The binder covered a mixed surface on its target, a secreted bacterial protein: one face of a helix and the adjoining strands, where aliphatic and aromatic side chains lay among polar and charged ones. The binder itself was a 68-residue miniprotein that met this surface with two helices. Every structure described here was modelled, and every effect on binding came from a calculated interface score rather than a measurement.

Target sequence: MESLTTRLVVGSKSNMKAGPLLHERHQLSAEAFVELRIWRVPRRVPGSNHDLKYALAYVVGGICVLRYDNEAGKGDHRHVGKSETPYAFTTPAALLADFWKDVDQWKPE

Starting binder sequence: MTIYEIKERRLRRQGRISARILTTLMSEMGASPAATRAALEDFERLAAGLIRKLRRAHRRWKRRRGLQ

The predicted pose of the binder on its target:
């Protein structure tokens, strides 16, 4: 059995590796926030054509109503409520803009 | 304050948060300052479009209520 987190390097406690580049939560109102998680990966994310791994979520009343992510092996996806569609990733700027556009346009039922 | 004014304030706050995040992300990915500025300009262009759309909706709402 390989040691714990040492897929990175056996016998070393500090090597550069995949890990969070950004993990932030921003409160937008009393009941709504966004959580933004972005990771550095050393190789192209499986199912994506780029090396950015991310999970951007909009949570309202404890429920994630919008999410952009690229799960391992499934590529880039956009989730709105129960709807899931492939997402055409281009740039980080476009990703952030698309996410905020959805947040701005989201309406409680 | 109207719901539209509240939304505009929120959207501008979201824009500031996103600009900082984008700057950080571009730096962590090794982008040049010029590439970072270009990405921010693209983002700001998109954000401005959202503000214009919101302001049009606000004007439509005012017309329906007889306001200016």
């Amino acid at each position: 059995m390989e040691s714990l987190t040492t897929r990175l390097v056996v016998g070393s406690k500090s090597n550069m590796k995949a890990g969070p580049l950004l993990h932030e939560r921003h409160q937008l109102s009393a009941e709504a926030f966004v959580e933004l998680r972005i990771w550095r990966v050393p190789r192209r994310v499986p199912g994506s054509n780029h090396d950015l791994k991310y999970a951007l979520a909009y949570v309202v009343g404890g429920i994630c109503v919008l999410r952009y992510d690229n799960e391992a092996g499934k590529g880039d996806h956009r989730h709105v409520g129960k709807s899931e569609t492939p997402y055409a990733f281009t740039t980080p700027a476009a990703l952030l803009a698309d996410f905020w556009k959805d947040v701005d346009q989201w309406k409680p039922e | 304050m109207t719901i539209y004014e509240i939304k505009e304030r929120r959207l501008r706050r979201q824009g500031r948060i996103s600009a900082r995040i984008l700057t950080t992300l571009m730096s962590e990915m090794g982008a040049s300052p010029a590439a970072t500025r270009a990405a921010l300009e693209d983002f700001e262009r998109l954000a401005a479009g959202l503000i214009r759309k919101l302001r049009r909706a606000h004007r439509r709402w005012k017309r329906r209520r007889g306001l200016q």

Each mutant was made from the baseline, the best design up to that point, and compared with it. All changes were in the binder.

The first mutant, p.Arg52Glu, reversed the charge of a helix 2 residue that had no stable contact with the target. Predicted binding was essentially unchanged, and the starting design remained the baseline. The glutamate found no partner either, which probably explained the indifference, although binder Met29 gained a contact with target Leu52.

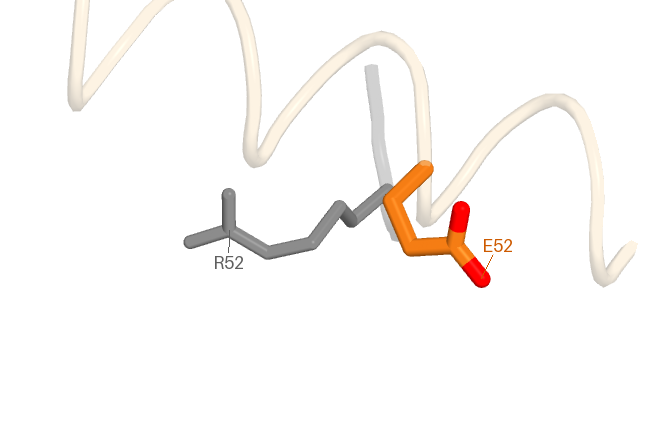
The site of p.Arg52Glu, with the old side chain gray and the new one orange; target residues, blue in other close-ups, were too distant to draw. Only one of the repeated predictions is pictured each time, with dashes for its possible hydrogen bonds; the discussion ignores those that don't recur across predictions.

In helix 1, p.Ile17Asn replaced an isoleucine that rested against target His26. The mutant was a poorer predicted binder and could not be placed reliably on the target. A polar amide was presumably a weak substitute for hydrocarbon against the histidine ring.

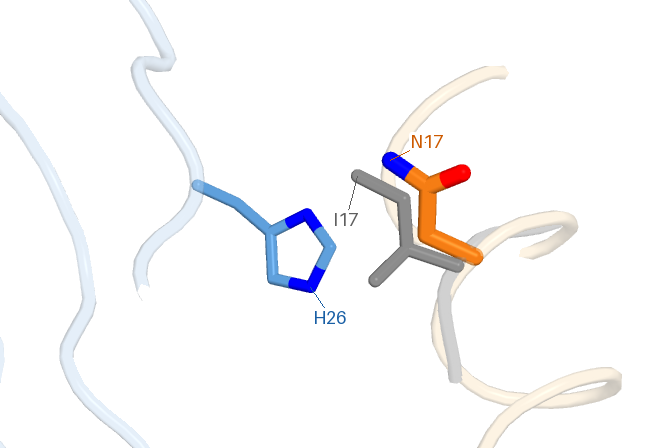
The p.Ile17Asn change beside target His26, overlaid on the baseline pose.

A double mutant combined p.Arg20Lys and p.Phe43Trp. The helix 1 arginine had formed a salt bridge with target Glu24, and the helix 2 phenylalanine had lain against target Ala97 and Trp100. The calculation strongly disfavored the pair, and no dependable binding mode emerged. Although both changes were conservative, lysine has a shorter reach and tryptophan needs more room, so either could have been responsible.

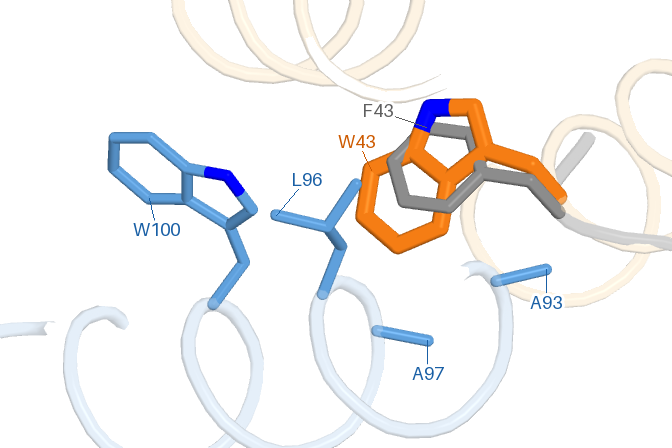
The p.Phe43Trp change on the baseline pose, with target Ala93, Leu96, Ala97 and Trp100.

With p.Met29Leu, a branched side chain replaced a flexible helix 1 methionine that touched target Pro92. The mutant was about equal by the score and was not retained. The leucine made no lasting contact, suggesting that the methionine's contact with the proline had contributed little.

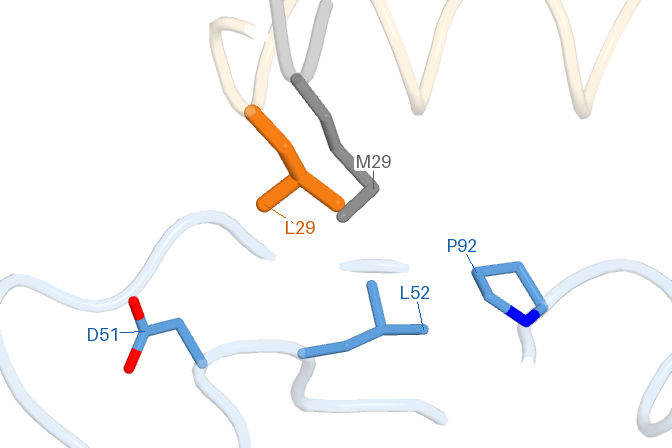
The p.Met29Leu change near target Asp51, Leu52 and Pro92.

One position earlier, p.Glu28Arg reversed the charge of a residue lying against target Leu21, in a strand. Predicted binding was improved, and this mutant became the baseline. The arginine kept the packing and added a hydrogen bond to the backbone of the same leucine. Arginine can donate to a backbone carbonyl whereas glutamate cannot, a plausible source of the gain.

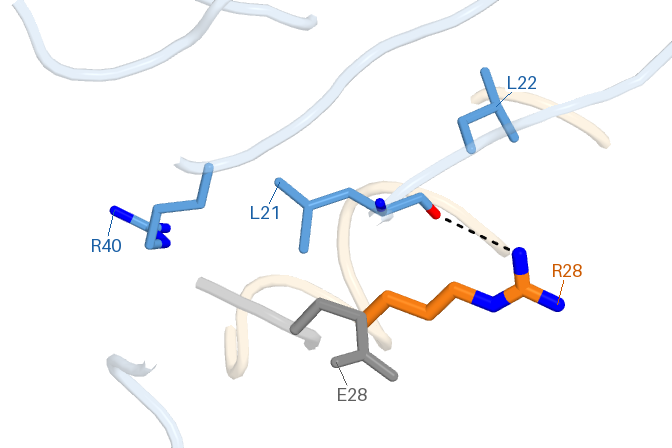
The p.Glu28Arg change with target Leu21, Leu22 and Arg40.

The changes p.Leu25Phe and p.Leu50Glu came together. In helix 1, Leu25 had nestled among target Leu21, Ile38, Pro92 and Leu96; in helix 2, Leu50 had touched target Trp100 and Lys101. The combination was computed to be highly unfavorable, and its position on the target was uncertain. The ring may have crowded a site suited to leucine, or the carboxylate may have spoiled nonpolar packing.

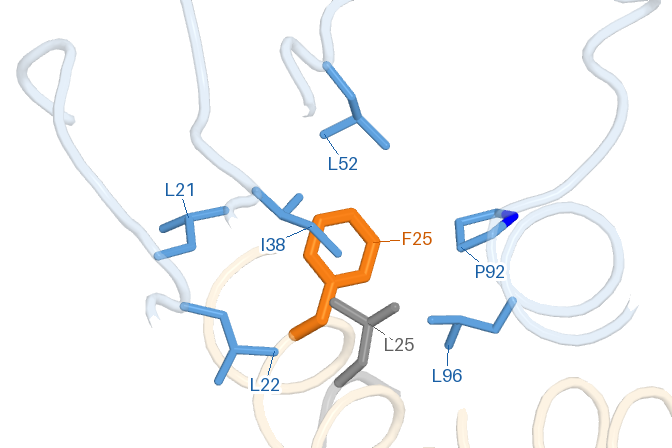
The p.Leu25Phe change among target Leu21, Leu22, Ile38, Leu52, Pro92 and Leu96.

The p.Ala47Met mutant lengthened a small helix 2 side chain that abutted target Trp100. It was inferior by the score. The methionine touched target Ala97 instead, while binder Leu11 lost target Trp100 and binder Ile21 lost target Leu36 and Leu96. New hydrogen bonds appeared, from binder Ser18 to target Trp100 and between the backbone of binder Met29 and target Arg40. The added bulk apparently shifted the interface at a net cost.

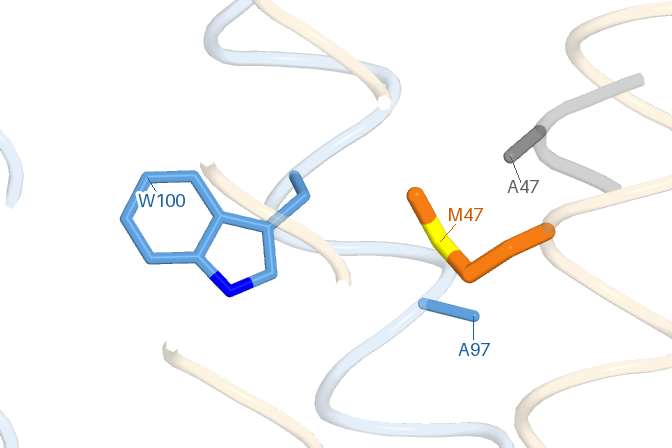
The p.Ala47Met change beside target Ala97 and Trp100.

Within helix 1, p.Leu11Tyr was paired with p.Ile21Lys. The leucine had contacted target Trp100 and Asp104, and the isoleucine target Leu22, His26, Leu36 and Leu96. Predicted binding was sharply reduced, with no trustworthy arrangement of the complex. Burying a lysine among leucines was a likely penalty, though the tyrosine's share could not be separated.

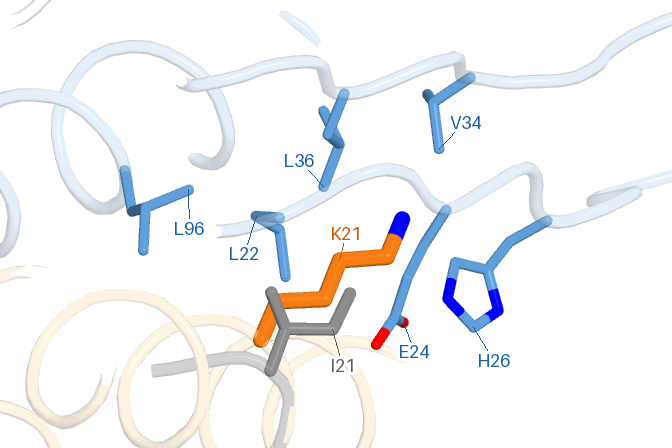
The p.Ile21Lys change on the baseline pose, amid target Leu22, Glu24, His26, Val34, Leu36 and Leu96.

Another helix 1 mutant carried p.Gly15Phe and p.Arg28Glu. The glycine had only grazed target Trp100, while the arginine had held the hydrogen bond to target Leu21. This was a much poorer predicted binder, and its placement was unresolved. The return to glutamate undid an earlier gain, and a phenyl ring may also have lacked room so near the tryptophan.

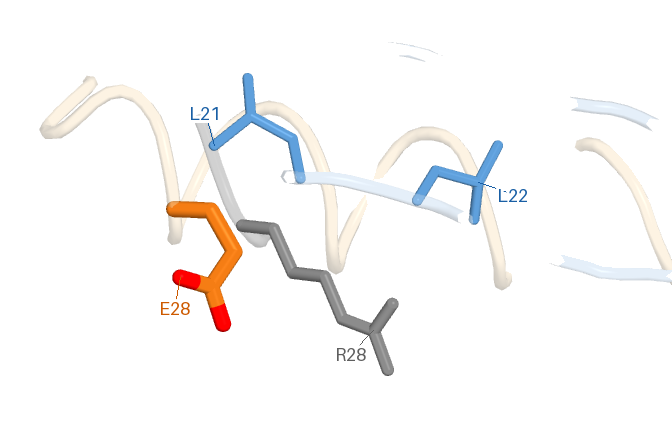
The p.Arg28Glu change with target Leu21 and Leu22.

Next, p.Arg20Gly and p.Leu25Lys replaced the arginine that bonded to target Glu24 and His26 and the leucine lodged between the target's strands and helix. The pair was far inferior by the score and yielded no well-defined complex. Glycine removed the polar contacts and tends to loosen helices, while lysine brought charge to a nonpolar site; any of these effects might have contributed.

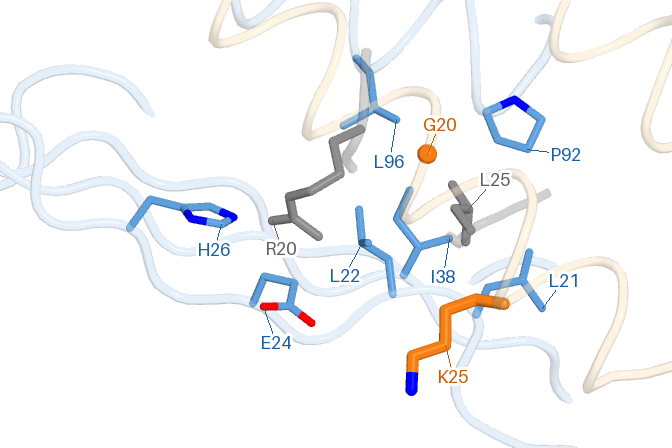
The p.Arg20Gly and p.Leu25Lys changes with target Leu21, Leu22, Glu24, His26, Ile38, Pro92 and Leu96.

The change p.Thr24Asn exchanged small polar residues at a helix 1 position with no persistent target partner. Predicted binding stayed about the same, so the baseline stood. The asparagine was likewise unengaged, consistent with a position of little importance to recognition.

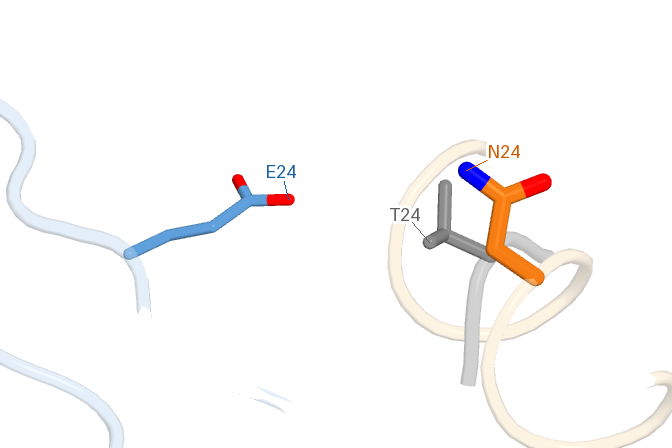
The p.Thr24Asn change near target Glu24.

In helix 2, p.Asp42Glu added a methylene group to an aspartate that had made no consistent contact. The calculation strongly favored it, and it joined Arg28 in the baseline. The glutamate hydrogen-bonded to target Thr91, in the loop just before the target helix, and lay against that residue and Ala93. Binder Leu22 also gained target Pro92, and binder Met29 gained target Leu52. Since the charge was the same, extra reach was the probable cause.

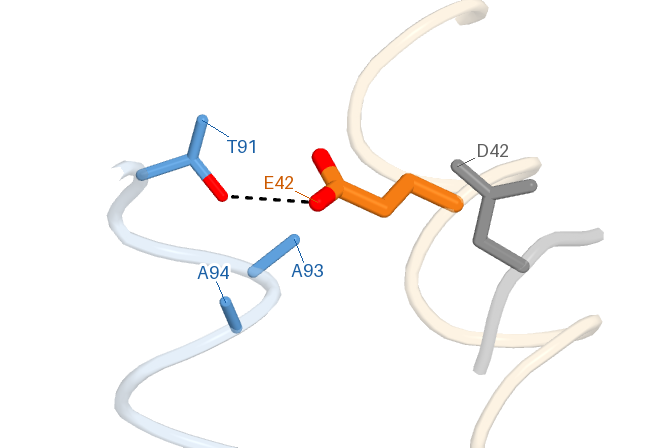
The p.Asp42Glu change with target Thr91, Ala93 and Ala94.

A helical turn away, p.Ala39Val enlarged a residue that just brushed target Ala93. Predicted binding was greatly reduced. The valine made the same marginal contact, and binder Met29 and Phe43 even gained packing, so the contacts did not explain the loss. Valine's branching and weaker preference for helices were possible factors.

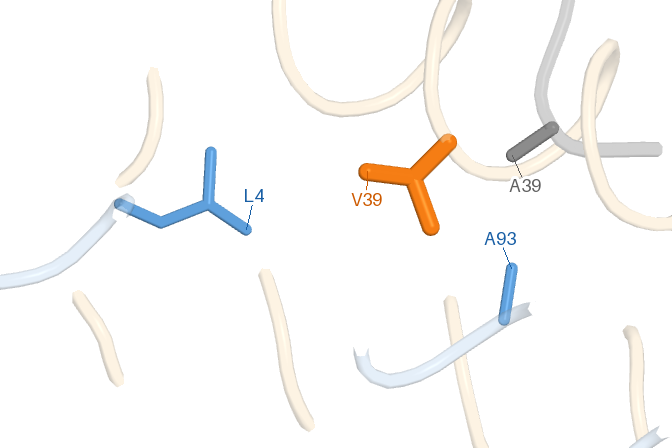
The p.Ala39Val change near target Leu4 and Ala93.

The p.Glu42Lys mutant put a positive charge in place of the glutamate that engaged target Thr91 and Ala93. It was computed to be very unfavorable. The lysine had no stable partner, binder Leu22 lost target Pro92, and binder Leu46 lost target Ala97. Taken with the aspartate result, this suggested that the site called for both sufficient length and a hydrogen-bond acceptor.

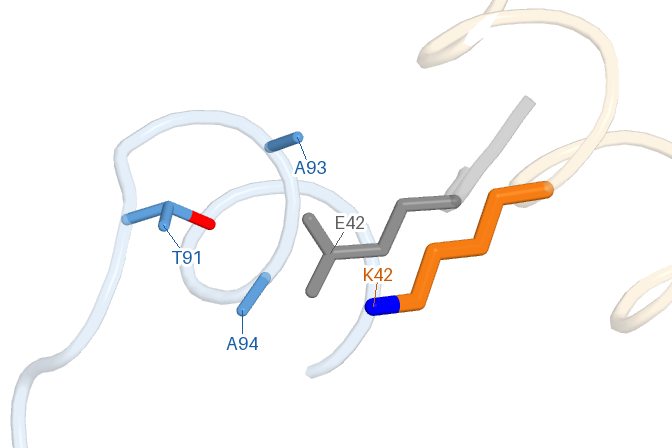
The p.Glu42Lys change with target Thr91, Ala93 and Ala94.

Together, p.Arg20Val and p.Arg28Phe substituted hydrophobic residues for the helix 1 arginines that engaged target Glu24 and Leu21, respectively. The mutant was heavily disfavored by the calculation and could not be positioned with confidence. Neither new side chain could form a salt bridge or donate a hydrogen bond, a likely handicap that could not be apportioned between them.

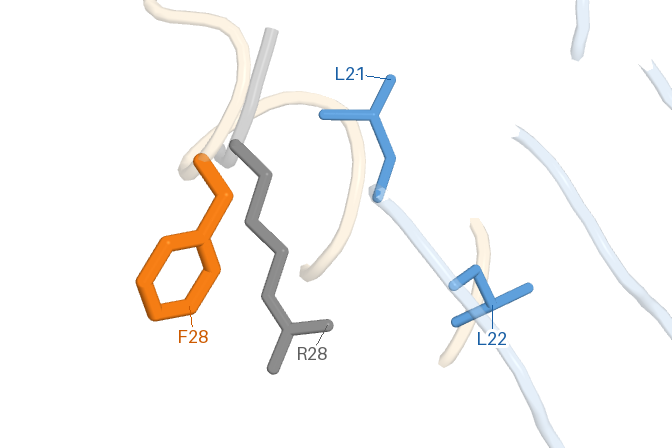
The p.Arg28Phe change on the baseline pose, beside target Leu21 and Leu22.

The pair p.Gln14Tyr and p.Leu54Val altered a helix 1 glutamine that touched target Trp100 and a helix 2 leucine with no regular target contact. The result was a better predicted binder, and both changes entered the baseline. The tyrosine spread across target Leu28, Trp100 and Val103, while the valine remained unengaged. Binder Arg13 gained a hydrogen bond to the backbone of target Gln27 and packing against target Leu28. The ring's broader coverage was the likelier explanation, although neither change was tested alone.

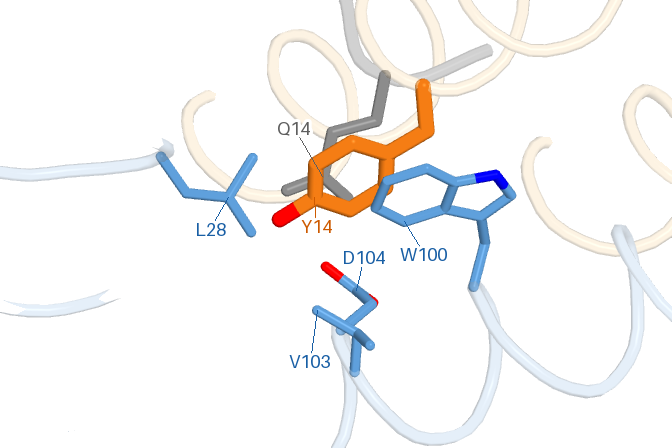
The p.Gln14Tyr change among target Leu28, Trp100, Val103 and Asp104.

The p.Leu22Phe mutant enlarged a helix 1 leucine seated on target Pro92, Ala93 and Leu96. By the score it was far inferior. The phenylalanine kept the same partners, while binder Ile21 gained target Glu24 and binder Phe43 gained target Trp100. The contacts thus gave no explanation, though the rigid ring may have fitted the space less well.

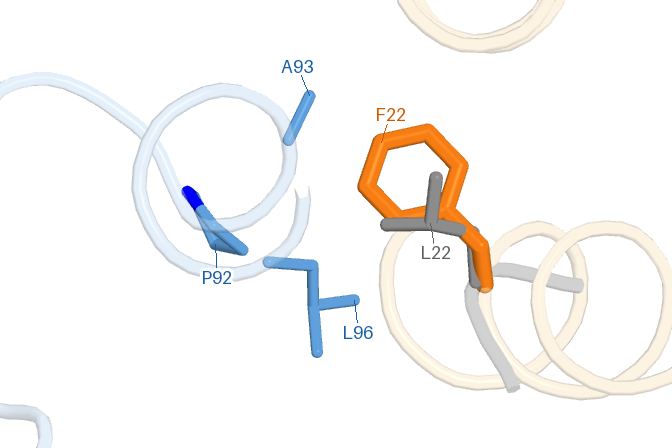
The p.Leu22Phe change against target Pro92, Ala93 and Leu96.

The best design of the series carried p.Gln14Tyr, p.Glu28Arg, p.Asp42Glu and p.Leu54Val. It was a far better predicted binder than the start, and its interface was modelled with confidence.

Final binder sequence: MTIYEIKERRLRRYGRISARILTTLMSRMGASPAATRAALEEFERLAAGLIRKVRRAHRRWKRRRGLQ

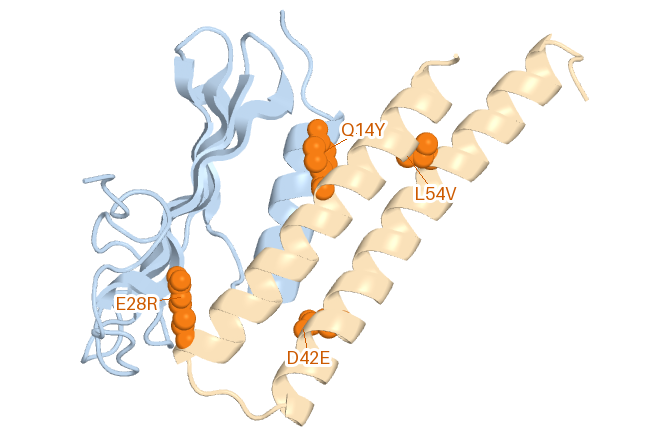
The whole final complex, with the target pale blue, the binder pale orange and the side chains that differed from the start as orange spheres.

Overall, the predictions favored a closely fitted nonpolar core bordered by long polar side chains. Binder Ile17, Ile21, Leu22 and Leu25 laid an aliphatic stripe across the target's strands and helix, while binder Phe43, Leu46 and Leu50 followed the target helix. Tyrosine at binder position 14 appeared to suit the patch around target Trp100, to which binder Ser18 hydrogen-bonded. The clearest preferences were for a long donor, arginine, at binder position 28 to meet the backbone of target Leu21, and a long acceptor, glutamate, at position 42 to reach target Thr91. Binder Lys7 and Arg10 formed salt bridges with target Asp104 in the final model, but were never varied.

The predictions disfavored the larger side chains tried at binder positions 22, 39 and 47, asparagine at 17 and lysine at 42. Lysine at 21 or 25, phenylalanine at 25 and replacement of Arg20 also looked best avoided, although these were seen only in double mutants and the Arg20 salt bridge was absent from the final model. The changes at binder positions 24, 29 and 52 made little difference. As computed, this target favored a binder that kept extra bulk and charge out of the core and extended its reach at the rim.